The target is a VRR-NUC domain-containing protein.

Target sequence: MLEKYIEKKLVAEVKKMGGIAAKFVSPGLDGMPDRLVLLPHGKMAFVELKAPGKKPRLLQIRRIKQLQKLGFACYVIDDVKQIGGMLGEIQSS

Starting minibinder: NFLEKFKLPDPNNPDDELMNIVVILGIGTLANVVKEGDDDYSDEQIKELAVGALESLVDIVIKRAPSVKKFAEEFLKVAKKEAERLLKEKNQ

Structure prediction before any mutation:
Amino acid sequence: MLEKYIEKKLVAEVKKMGGIAAKFVSPGLDGMPDRLVLLPHGKMAFVELKAPGKKPRLLQIRRIKQLQKLGFACYVIDDVKQIGGMLGEIQSS
Amino acid sequence: NFLEKFKLPDPNNPDDELMNIVVILGIGTLANVVKEGDDDYSDEQIKELAVGALESLVDIVIKRAPSVKKFAEEFLKVAKKEAERLLKEKNQ
């Protein structure tokens, strides 16, 4: 299962919910997650996509922990089966 | 970039740090969501999603760092105007 396949599935499922899974580039914050997921009514989370069994780099782990401590939702996804549960949590947040 | 002026001076103050991170994320939302857009979405759908995100970013600041509340509210006001401007620019 390739990271690109997980990415395509995420984009499709977010779109079904009326949202956008934008590629996120932030020139001021190194190690940011790959995607900003936005759902209707201001629901949002940062999502890092990995190929199955791959882990985020150390800089990404530190950034995710920083964002979580500040109150931002962050997810690391390496399996398409995780997408539905994650999106349900974002929508309910 | 007009949002670059929204920077608080003390990086060792956790409230300033949070607000400065939120400014950077708001700029990123404008760039990655509004300016880039998505061909499958209307301008109004893009605006609603982006404005919702900006409001959620600022809400985190207001709840966790009330000392910078006025700064955060001004940032939100300016960021919403910028989202509208960027969408109008795309239609020219």

Every structure and outcome here is a computed prediction, with no affinity measurement behind it.

The first round makes the change R64M in the binder's helix 3, and it is predicted to impair binding. The arginine hydrogen-bonds to the backbone of target K69 and L70 while leaning against L70. Methionine keeps the nonpolar contact but cannot donate those bonds, which probably explains the drop, although binder N32 also switches backbone partners.

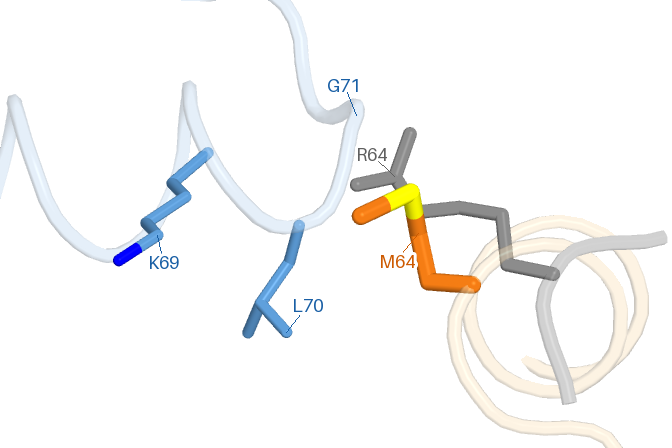
R64M beside target K69, L70 and G71, with the old side chain in gray, the new one in orange and target residues in blue. The close-ups each come from a single predicted structure, whose polar contacts are dashed; the description keeps to bonds found in a majority of the models.

Round 2 tries N32L in helix 2, and the design ranks far lower than the start. The asparagine lies against target K23 and F24 and hydrogen-bonds to the backbone of target V25. Leucine touches target A22 and F24 but loses that bond. The side chains are similar in size, suggesting that this exposed stretch of backbone needs a polar partner.

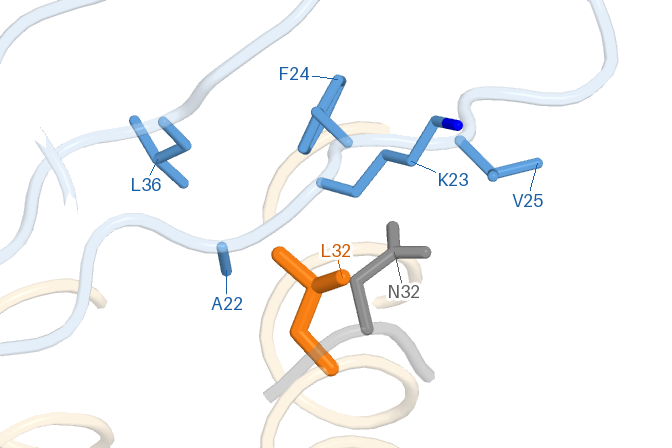
N32L with target A22, K23, F24 and V25.

Round 3 combines D40E and Y41I in the loop between helices 2 and 3 with L57D and I60N in helix 3. The set is predicted to be very damaging, and the binder can no longer be placed reliably. Originally, the loop residues hold target K15 and G19, while binder L57 and I60 cover target F72. Putting polar groups against that aromatic ring is a plausible problem, but no change can be blamed alone.

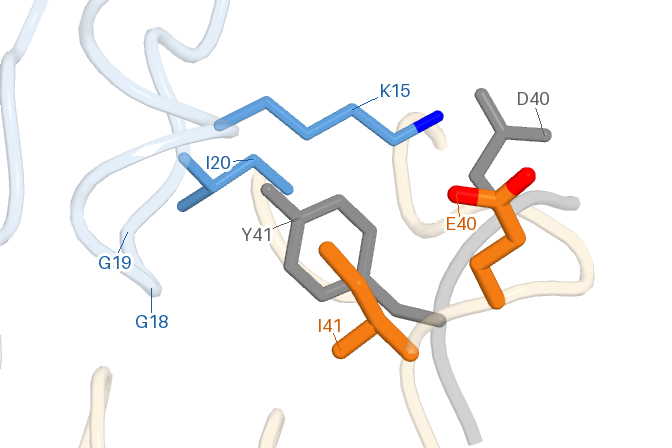
Y41I and D40E near target K15, G19 and I20.

Round 4 brings I21F, I24F and V33Y to helix 2 and L49I to helix 3. The modelled interface deteriorates sharply. Leucine at binder position 49 spans target G19, I20, L38, L39 and P40, whereas isoleucine misses L39 and P40. The binder shifts, its new F24 finds no steady partner, and its L25 leaves target F46 and F72. The added rings may be too bulky for the original fit.

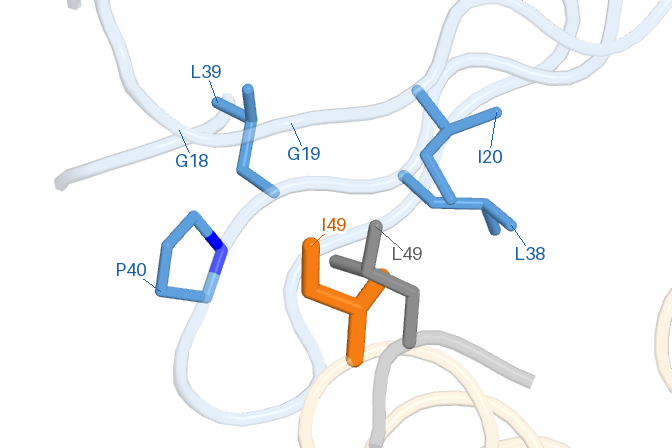
L49I among target G19, I20, L38, L39 and P40.

In round 5, I21F, L25Y, Y41W and L49S together are predicted to diminish binding greatly. Binder L25, in helix 2, normally sits in a hydrophobic patch formed by target F24, L29, F46 and F72. Tyrosine instead lies along the target loop from F24 to P27. Binder S49 bonds to the backbone of target G18 but gives up most of leucine's reach. Lost nonpolar contact at both sites may outweigh the new bond.

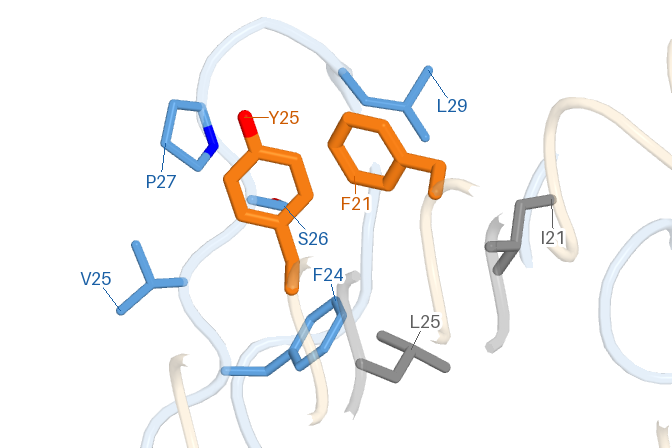
L25Y and I21F near target F24, V25, S26, P27 and L29, with the old binder laid onto the new pose.

Round 6 tests E17K in helix 2 with Y41Q, L57M and R64K, a set predicted to be tolerated. Much of the chemistry survives: glutamine keeps the bond to target G19's backbone, methionine still covers target M44 and F72, and lysine bonds to target K69's backbone. Binder position 17 had little contact to lose. With no clear gain, the start remains the best design so far.

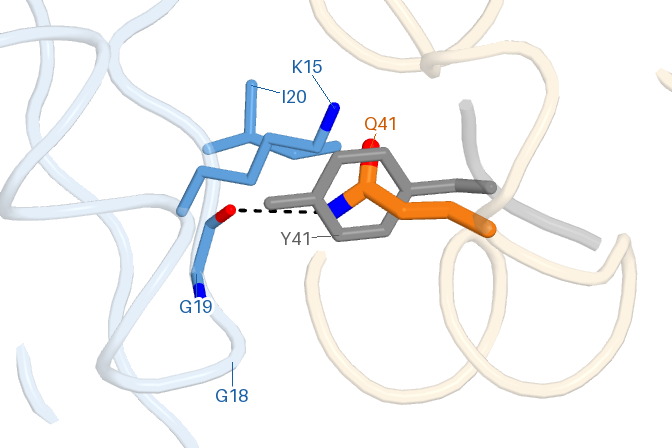
Y41Q beside target K15, G19 and I20.

Round 7 makes I24V, L25D and N32M in helix 2 and A53L in helix 3. This design ranks far lower, with no dependable bound arrangement to inspect. Judging from the old contacts, aspartate would bring a charge into the patch around target F24 and F72, and methionine would remove the bond to target V25. Either could contribute, as could crowding at target L38.

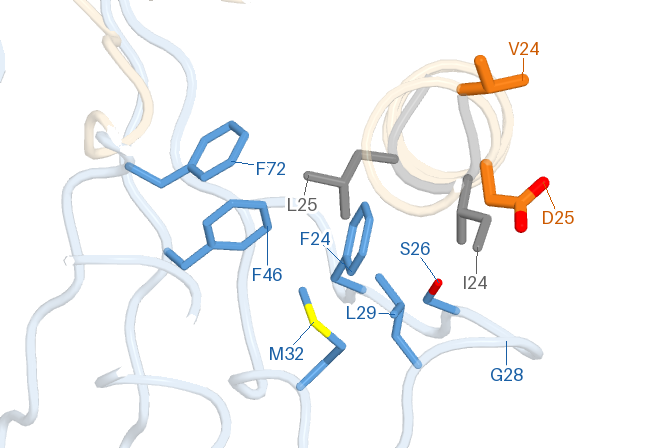
L25D and I24V near target F24, L29, F46 and F72, with the variant laid onto the earlier design's pose.

Round 8 tries R64D alone, which is predicted to diminish binding. Like methionine, aspartate still touches target L70 but loses the backbone bonds there. These target residues lie at the end of a helix, where free carbonyl oxygens should suit a positive hydrogen-bond donor better than an acid. Binder N32 also loses its original contacts, so the cost may not be purely local.

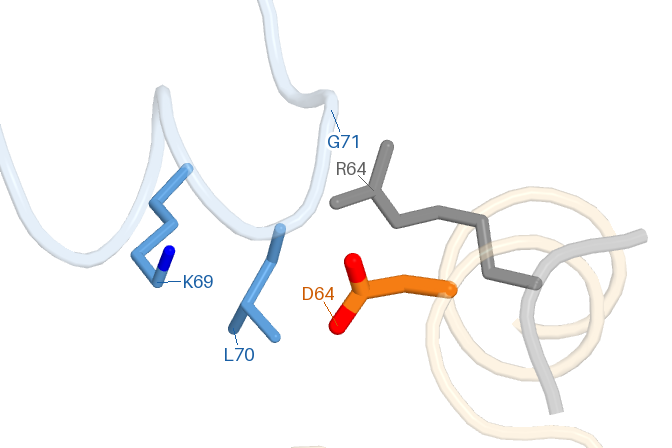
R64D beside target K69, L70 and G71.

With N32V in round 9, the modelled interface deteriorates greatly. Valine meets target I20 and A22 in place of the K23 to V25 stretch, and binder V33 and L49 both lose touch with target L38. As with leucine, removing the amide appears to cost a hydrogen bond and unsettle the neighboring fit.

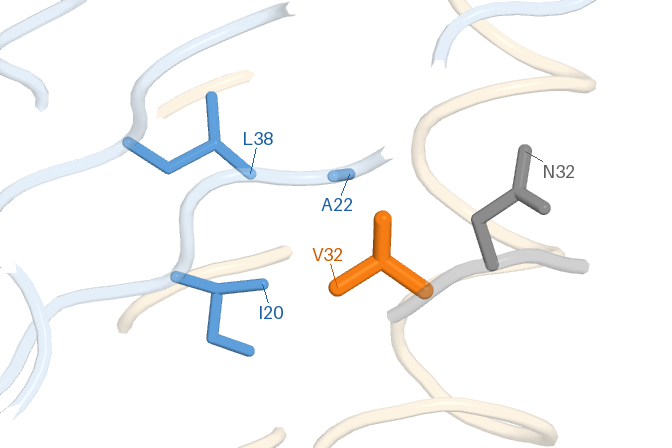
N32V with target I20, A22 and L38, the old binder laid onto the new pose.

Round 10 shortens a helix 2 side chain with L25V, and the design ranks lower. Valine still reaches target F24 and F46, but no longer L29 or F72. New hydrogen bonds appear elsewhere without making up the difference. In this arrangement, leucine's extra length seems useful for spanning the hydrophobic patch.

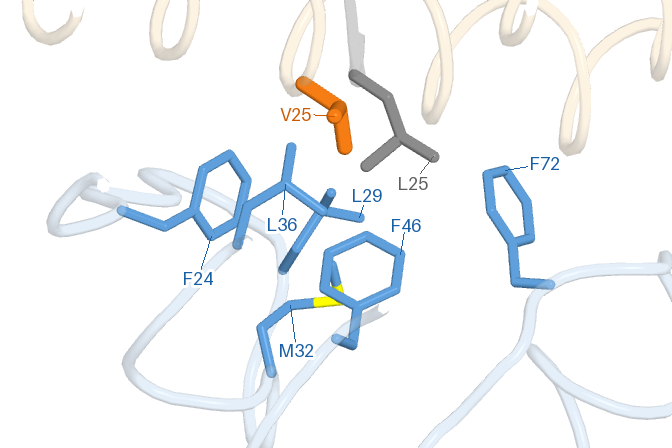
L25V among target F24, L29, F46 and F72.

Round 11 joins N32M to the helix 3 changes A53M, S56N and R64P, and is predicted to impair binding severely. Binder positions 53 and 56 keep their partners, but M32 lacks the bond to target V25, and P64 only grazes target L70. Proline may also distort the helix. The losses resemble those of the single changes at 32 and 64, though their shares cannot be separated.

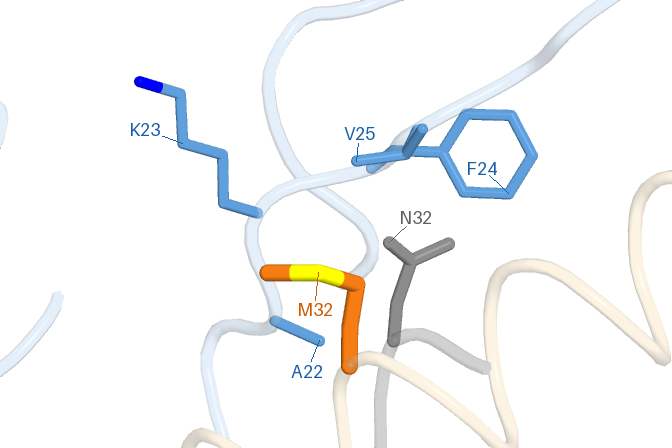
N32M beside target A22, K23, F24 and V25.

Round 12 combines L18I and G28A in helix 2, A50L in helix 3 and F71K in helix 4. Together they are predicted to improve binding. Where glycine hardly reached target F24, alanine's methyl group rests against both F24 and S26. Binder I18 keeps the contact with target L70, and binder positions 50 and 71 have no steady target partner before or after. G28A is an appealing explanation, since alanine also favors a helix, but it is not tested alone. All four changes carry forward into the new best design so far.

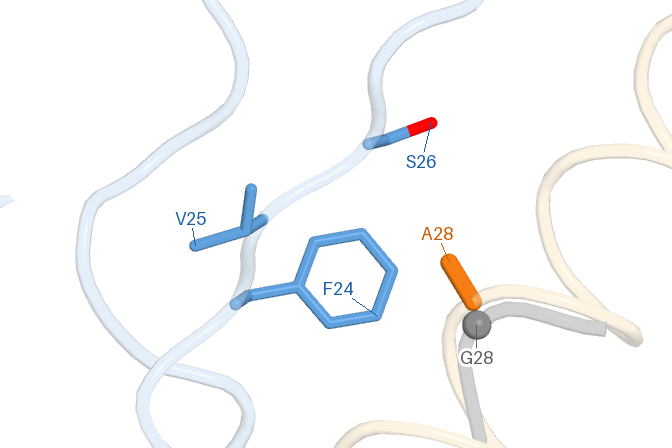
G28A next to target F24, V25 and S26.

On that background, round 13 introduces L25G, V33I, Y41L and R64Y, and the design ranks about the same. Glycine gives up the hydrophobic patch, and binder positions 41 and 64 lose their bonds to the target backbone. However, the binder shifts, its I33 meets target I20 and A22, and its D15 forms a salt bridge with target K69. That may compensate, but the contacts do not fully explain the result. None of these changes is kept.

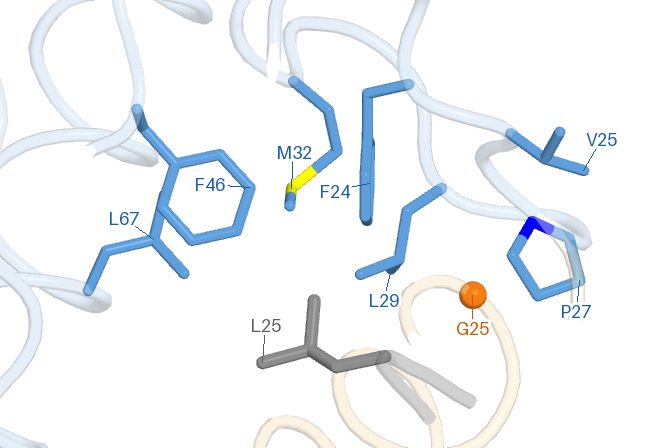
L25G with target F24, V25, P27, L29, M32 and L67.

Round 14 makes S56I in helix 3, which is predicted to boost binding. Serine hydrogen-bonds to the backbone of target G42 and touches G42 and M44. Isoleucine keeps both neighbors without the bond, so a larger nonpolar surface probably suits the methionine better. Elsewhere, binder E36 gains contact with target A21 and a bond to target K23's backbone, which may also help. S56I joins the best design so far.

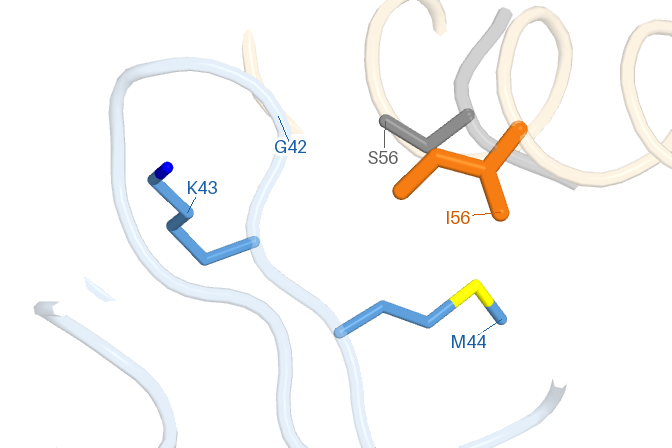
S56I beside target G42, K43 and M44.

Round 15 tries G52N, one turn away on the same helix, and it is predicted to be very damaging. Glycine only brushes target G42, while asparagine presses against it, and binder E36 loses its new contacts with target A21 and K23. There may be too little room for this side chain without displacing the binder.

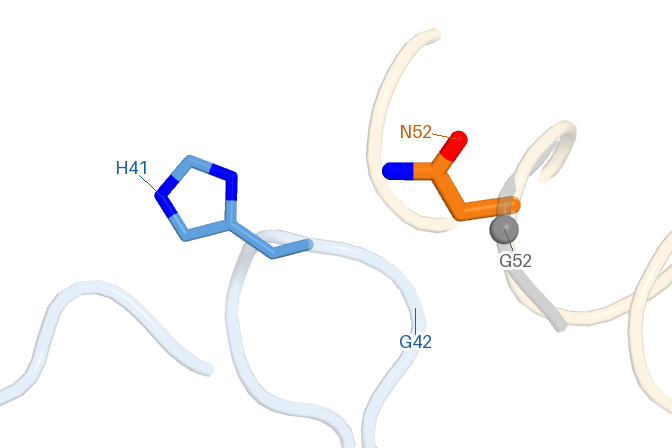
G52N near target H41 and G42.

In round 16, I21F on its own is predicted to be tolerated. Isoleucine at this helix 2 position touches target L70, and phenylalanine extends to target L29, Q66 and L67 as well. The broader contact brings no clear advantage, for reasons the structure leaves open, and isoleucine stays.

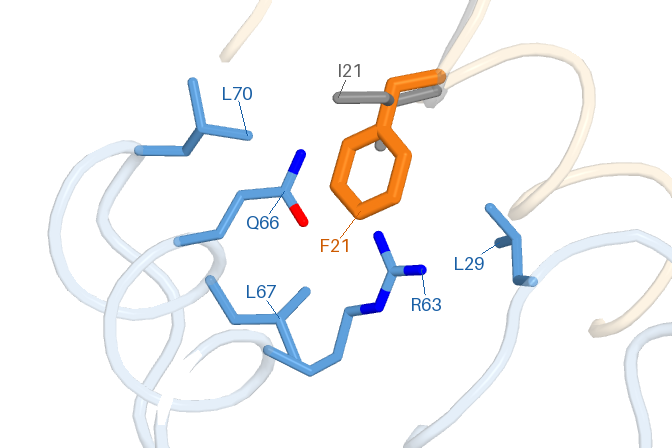
I21F among target L29, Q66, L67 and L70.

Round 17 combines I24W, A28W, Y41A and L49F. The design ranks far lower, and no convincing complex emerges. Binder positions 24 and 28 had fitted against the target loop from F24 to L29, and position 49 against target I20 and L38. Large rings could crowd these sites, while alanine would remove the tyrosine's hold on target G19. Which matters most is unresolved.

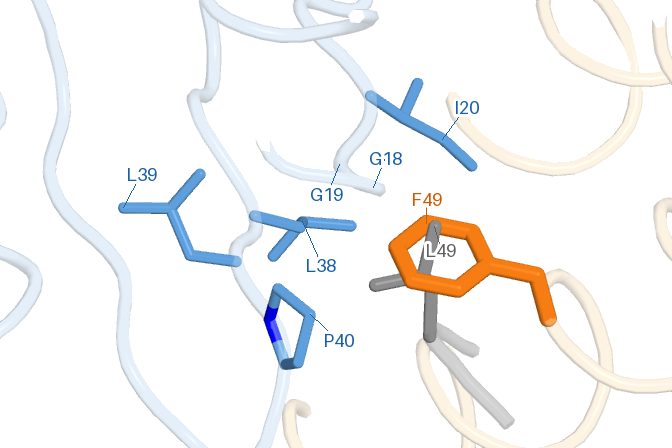
L49F with target G19, I20, L38, L39 and P40.

Round 18 makes V33A in helix 2, and it is predicted to diminish binding greatly. Valine bridges I20 and L38 on the target's strands, and with alanine the binder has no reliable placement. This small hydrophobic contact may be important for seating the helix.

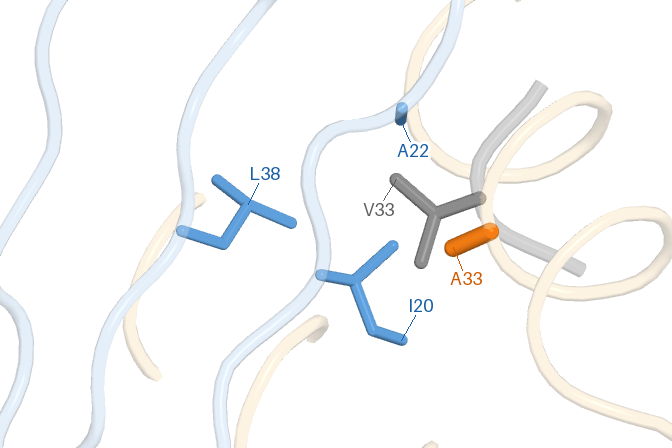
V33A near target I20, A22 and L38.

The best design overall is the one from round 14. It carries L18I, G28A, A50L, S56I and F71K, ranks far higher than the start, and has a confidently predicted interface.

Final sequence: NFLEKFKLPDPNNPDDEIMNIVVILGIATLANVVKEGDDDYSDEQIKELLVGALEILVDIVIKRAPSVKKKAEEFLKVAKKEAERLLKEKNQ

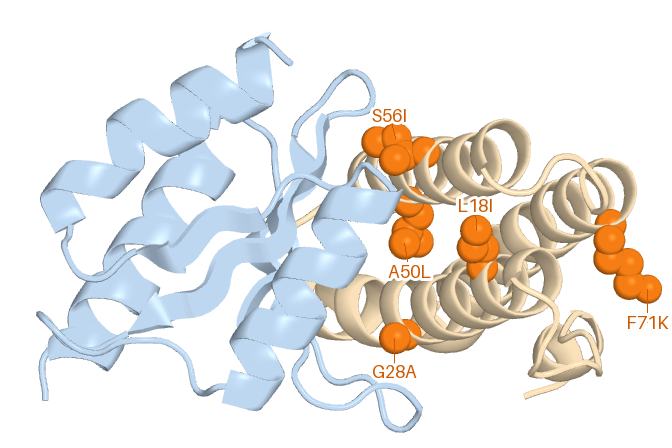
The whole final complex, with the target in pale blue, the binder in pale orange and side chains that differ from the start as orange spheres.

For this target, the predictions favor a closely fitted nonpolar face on binder helices 2 and 3. Binder V33, L49 and A53 cover the target's strands around I20 and L38, while binder L25, L57 and I60 gather around target F72. Valine is strongly preferred to alanine at position 33, and isoleucine is preferred to serine at 56, beside target M44. Leucine does better than valine at 25, although a shifted design with several changes manages with glycine. Small residues seem to suit the tight spots, with glycine at 52 and, on less direct evidence, alanine at 28.

Around that face, the predictions favor side chains that hydrogen-bond to the target's backbone. The clearest case is binder N32, which bonds to target V25. Arginine or lysine at binder position 64 serves target K69, and tyrosine or glutamine at 41 serves target G19, though the shifted design does without both bonds. The models argue against nonpolar replacements for N32, trimming V33 to alanine, asparagine at 52, and methionine or aspartate at 64. More tentatively, they also disfavor acids facing the hydrophobic patch and several large rings added at once.